The target is DNA ligase (ATP) from Citreimonas salinaria.

Target sequence: MAKSLALTYQPGKRAMLKYKVWKTADCVLGGIYHKKGTRSLDFLLLGLYDGEGLLHYVGRARIPTGGEAMGGILEQLAGEGGFTGRRPGSKDRWSGAERDYVPLRPLIVAEVSTELVSADFMRHGARVLRIRQDKNPDDCSIDQIR

Starting antibody Fv, numbered sequentially along each chain: VH: EVQLQQSGPVLVKPGASVKISCKASGYTFTRYQMHWVRQSNGKSLEWIGRIGPKRGVTSYKHNFKDKASLTVDKSSSTAYMELHSLTSEDSAVYYCARDGFDYWGQGTTLTVSS VL: QAVVTQESALTTSPGETVTLTCRSSTGAVSDFSYANWVQEKPDHLFTGLIAGETDTLPGVPARFSGSLIGDKAALTITGAQTEDEAIYFCALFVIINYVFGGGTKLTVL

All structures here were predicted, and effects on binding were inferred from scoring their interfaces, not measured.

## Design 1

VH Q33A with VL I96L ranked far worse than the starting design. VH Gln33 had rested against target Asn136, and VL Ile96 against the target's hydrophobic Ile73, Leu77, Leu107 and Ile108. Alanine shortens a side chain and leucine moves a branch, so either could have spoiled the fit, but no reliable complex was predicted.

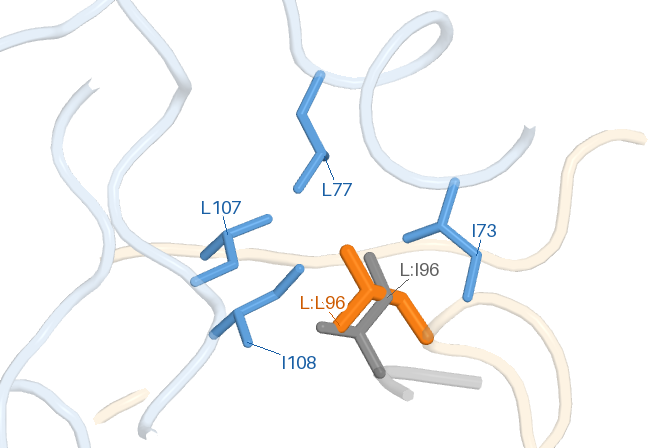
VL I96L beside Ile73, Leu77, Leu107 and Ile108, with the old side chain gray, the new one orange and target residues blue. Only one of the repeated predictions is pictured each time, with dashes for its possible hydrogen bonds; the discussion ignores those that don't recur across predictions.

## Design 2

VH R31K and VH Y32H together outperformed the starting design in silico and were carried forward. In CDR-H1, VH Arg31 had only grazed target Asn136 and Asp139. VH Lys31 formed a backbone hydrogen bond to the former and a salt bridge to the latter, while VH Lys54 lost its own bridge to that aspartate. VH His32 stayed as peripheral as the tyrosine. Added packing on target Leu74, Arg105 and Leu107 may also have helped.

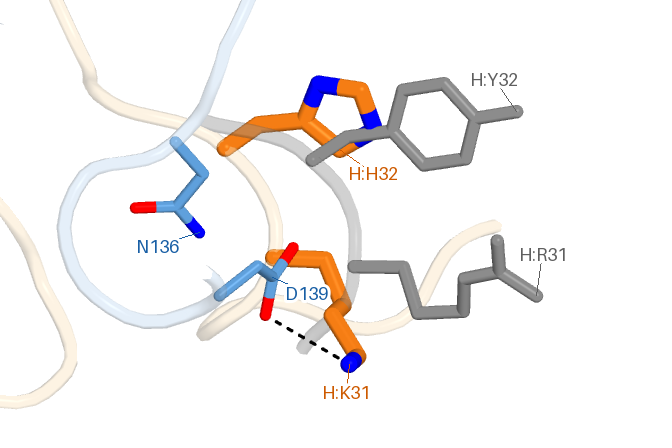
VH R31K and Y32H with target Asn136 and Asp139.

## Design 3

Combining VH T30Y with VL F32M was far inferior by the score to the best design so far. VH Thr30 had made a backbone hydrogen bond to target Asn136, and VL Phe32 had covered target Pro64, Met70, Val128 and Ile131. Flexible methionine may replace a flat ring poorly, though the new pose was too uncertain to tell.

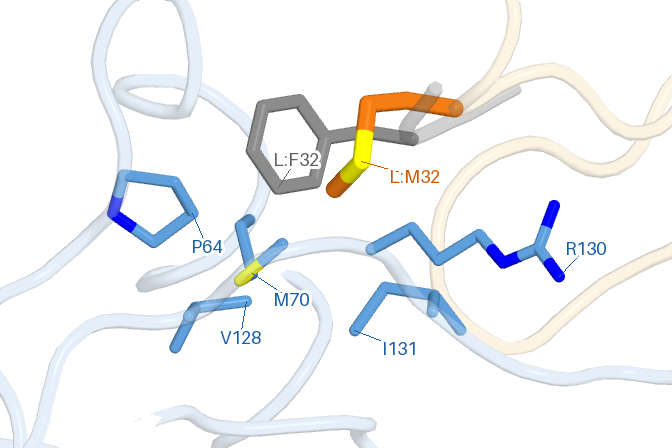
VL F32M near target Pro64, Met70, Val128 and Ile131.

## Design 4

VH R55Y plus VL F93H underperformed badly in silico. VH Arg55 had lain against target Tyr49 and formed a salt bridge with target Asp138, which neutral tyrosine cannot do. Histidine made VL position 93 more polar where phenylalanine had met target Ile131 and Gln133. Both are plausible costs, but the model gave no dependable pose.

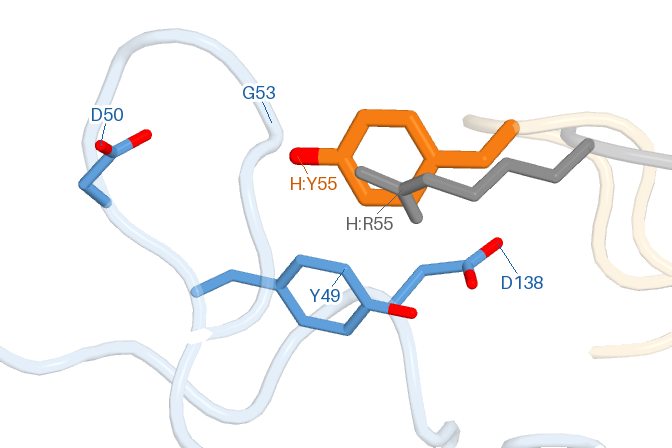
VH R55Y with target Tyr49 and Asp138.

## Design 5

With VH V57L and VL V94L, the design ranked better and became the best so far. VH Leu57 touched only target Leu107, whereas valine had also reached target Arg105 and Pro106. VL Leu94, like its predecessor, just brushed target Ile73. The benefit may have been indirect: VH Arg55 gained a backbone hydrogen bond to target Asp138, and VL Ile95 met target Ile108, although VH Lys31 lost its hydrogen bond and salt bridge.

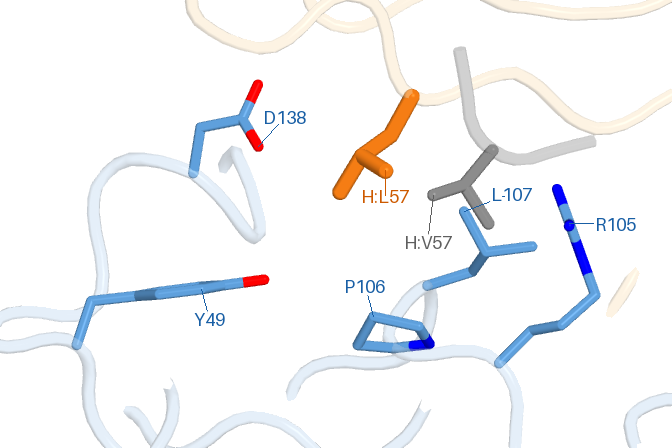
VH V57L beside target Arg105, Pro106 and Leu107.

## Design 6

The pair VL F32D and VL F93Y ranked far worse than the best design so far, with no trustworthy pose. Both phenylalanines had contacted target Ile131. Aspartate brought a charge to a largely nonpolar patch, where shedding water is costly, and tyrosine added a hydroxyl needing space and a partner.

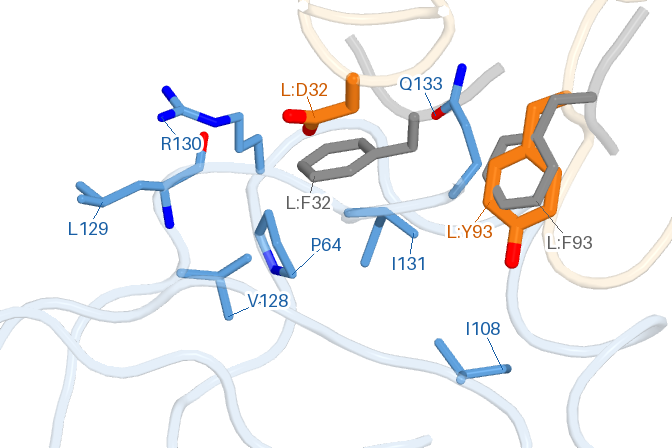
VL F32D and F93Y near target Pro64, Val128, Ile131 and Gln133.

## Design 7

VH G56R with VL I96Y was much inferior by the score. VH Gly56 had made no consistent contact, while VL Ile96 had lain along the target helix at Ile73, Gln76 and Leu77. Arginine might have strained CDR-H2, or tyrosine crowded the helix; the predicted placement was too unsure to decide.

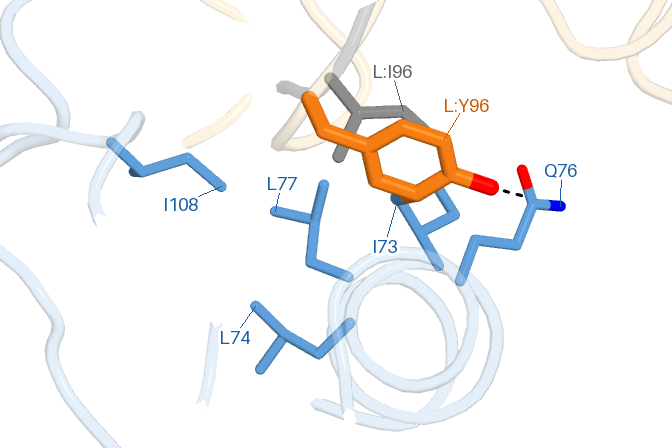
VL I96Y beside target Ile73, Gln76 and Leu77.

## Design 8

VH Q33E and VL F32Y left the ranking about level, and neither was kept. VH Glu33 settled against target Asn136 and Pro137, which glutamine had only skimmed. VL Tyr32 retained target Pro64, Met70 and Ile131, exchanging Val128 for Gly66 and Arg130. Keeping the aromatic ring probably preserved the fit.

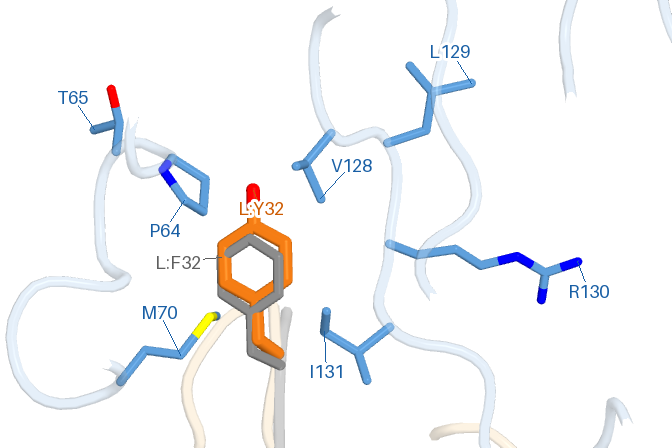
VL F32Y with target Pro64, Met70, Arg130 and Ile131.

## Design 9

Introducing VH G52N and VL I96W made the design rank worse. VH Asn52 hydrogen-bonded to target Asp138, which glycine had scarcely reached. VL Trp96 left target Ile73 and Gln76 and spread over Leu29, Leu44, Met70, Leu74, Leu77 and Ile108. The binder shifted, forming new hydrogen bonds but losing those from VL Tyr34 and the VH Arg55 backbone. Accommodating the large ring may have cost more than it returned.

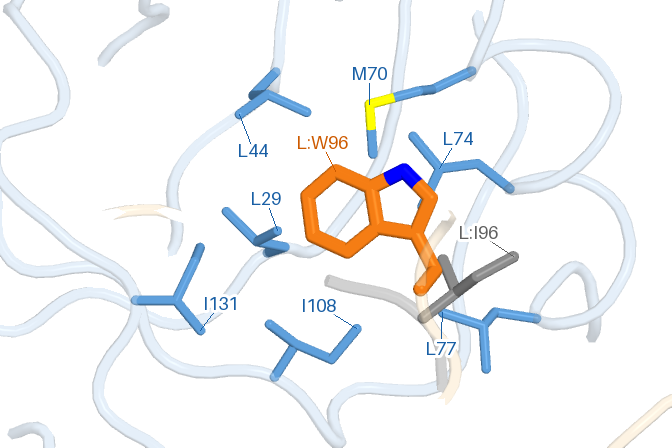
VL I96W among target Leu29, Leu44, Met70, Leu74, Leu77 and Ile108, with the old binder laid onto the new pose.

## Design 10

VL Y34R with VL I96V performed about the same in silico as the best design so far, which stayed in place. VL Tyr34 had hydrogen-bonded to the target backbone at Ile131 and Gln133; arginine gave this up and sat near the like charge of target Arg130. The smaller VL Val96 still reached target Ile73 and Leu77, and VH Gln33 gained packing on target Pro137. Either the tyrosine's bonds mattered little or gains offset their loss.

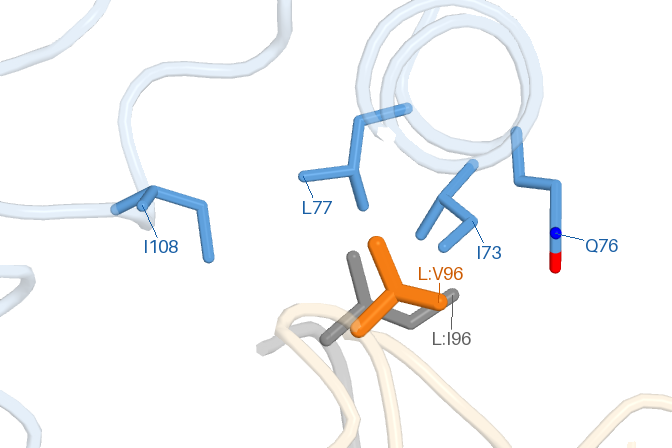
VL I96V beside target Ile73 and Leu77.

## Design 11

VL N36Y and VL G52T ranked far worse. VL Asn36 had hydrogen-bonded to target Gln133, whereas tyrosine merely leaned on it. The faint contact at VL position 52 moved from target Gln133 to Asp134. VL Tyr34 and VL Tyr98 also lost hydrogen bonds to target Gln133, suggesting that added bulk disturbed this polar cluster.

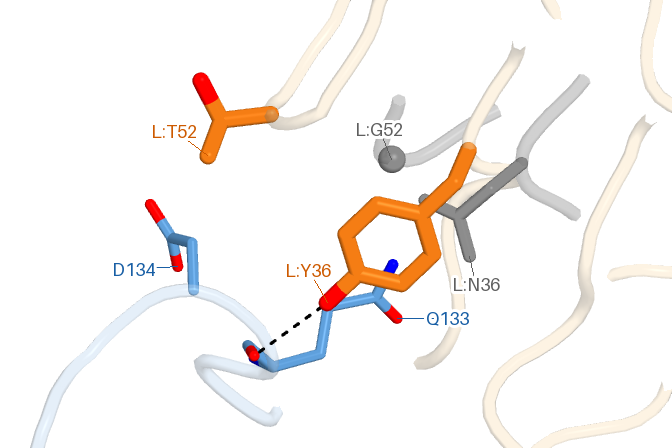
VL N36Y and G52T with target Gln133 and Asp134.

## Design 12

The design carrying VH R50N and VL L94I underperformed by a wide margin in silico. The long side chain of VH Arg50 had rested on target Leu107, but asparagine made no lasting contact. VL Ile94 packed more fully on target Ile73 than leucine had, so the lost reach in VH seems the likelier cause.

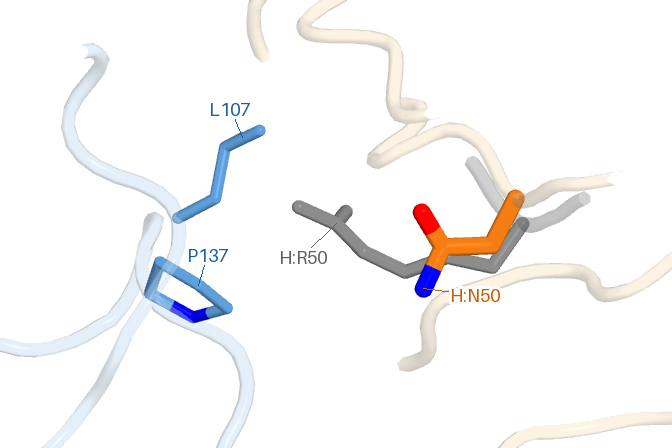
VH R50N near target Leu107 and Pro137.

## Design 13

VH L57N plus VL F32L proved far inferior by the score, and no credible pose emerged. Asparagine put a polar amide where VH Leu57 had met target Leu107, while leucine removed the VL ring facing target Pro64, Met70, Val128 and Ile131. Either could have eroded hydrophobic packing.

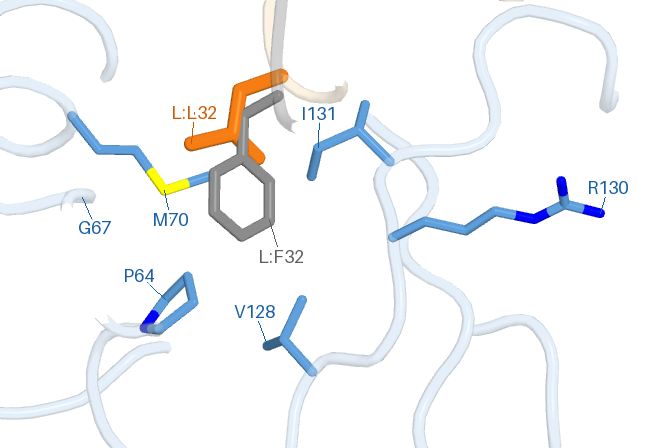
VL F32L near target Pro64, Met70, Val128 and Ile131.

## Design 14

VH G52L with VL I96P ranked far better than the best design so far and replaced it. VH Leu52 packed against target Leu107, Pro137 and Asp138, apparently filling space that glycine had left empty. VL Pro96 kept only target Leu77 of the former helix contacts, but may have stiffened CDR-L3. VH Lys31 and VH Gln33 gained hydrogen bonds to target Asn136 and Gln133, respectively. Neither mutation was tried alone, so the credit belongs to the pair.

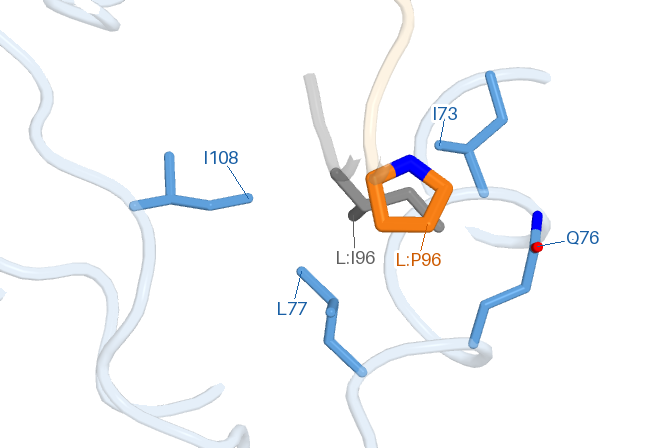
VL I96P beside target Ile73, Gln76 and Leu77.

## Design 15

VH D99W and VL F32M ranked far worse and were dropped. In CDR-H3, VH Trp99 pressed on target Gln133, Asp134 and Lys135, a polar loop that aspartate had hardly touched. VL Met32 kept target Ile131 but traded Ile63 and Val128 for Arg130. VH Gln33 also lost its hydrogen bond to target Gln133. Crowding, loss of the ring, or both could explain the fall.

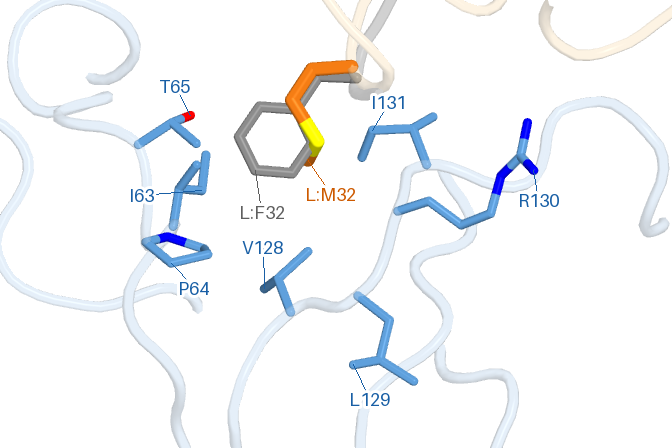
VL F32M with target Ile63, Val128, Arg130 and Ile131.

## What this target wants

Design 14 was the best overall, ranking far better than the start with a confidently predicted interface. It carried VH R31K, Y32H, G52L and V57L, and VL V94L and I96P.

Final sequence: VH: EVQLQQSGPVLVKPGASVKISCKASGYTFTKHQMHWVRQSNGKSLEWIGRILPKRGLTSYKHNFKDKASLTVDKSSSTAYMELHSLTSEDSAVYYCARDGFDYWGQGTTLTVSS VL: QAVVTQESALTTSPGETVTLTCRSSTGAVSDFSYANWVQEKPDHLFTGLIAGETDTLPGVPARFSGSLIGDKAALTITGAQTEDEAIYFCALFLIPNYVFGGGTKLTVL

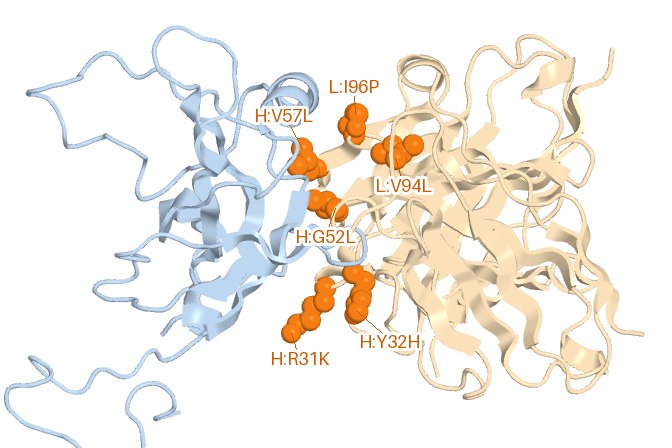
The whole final complex, with the target pale blue, the binder pale orange and side chains that differ from the start as orange spheres.

Because mutations came in pairs, preferences at single positions remain inferences. In VH, the predictions favor surrounding target Leu107 with a long arginine at position 50 and nonpolar leucines at 52 and 57. They also favor a positive charge at VH 55 facing target Asp138, with the VH 30 and 31 backbone bonding to target Asn136.

In VL, they favor aromatic rings at 32 and 93 around target Ile131, and compact nonpolar residues toward the target helix: isoleucine at 95 and proline at 96. Target Gln133 appears to suit hydrogen-bonding partners such as VH Gln33 and VL Tyr98.

The predictions argue against removing the ring at VL 32, putting large rings at VL 96, shortening VH Arg50, or adding bulk around target Gln133. Extra contacts alone did not ensure a better rank.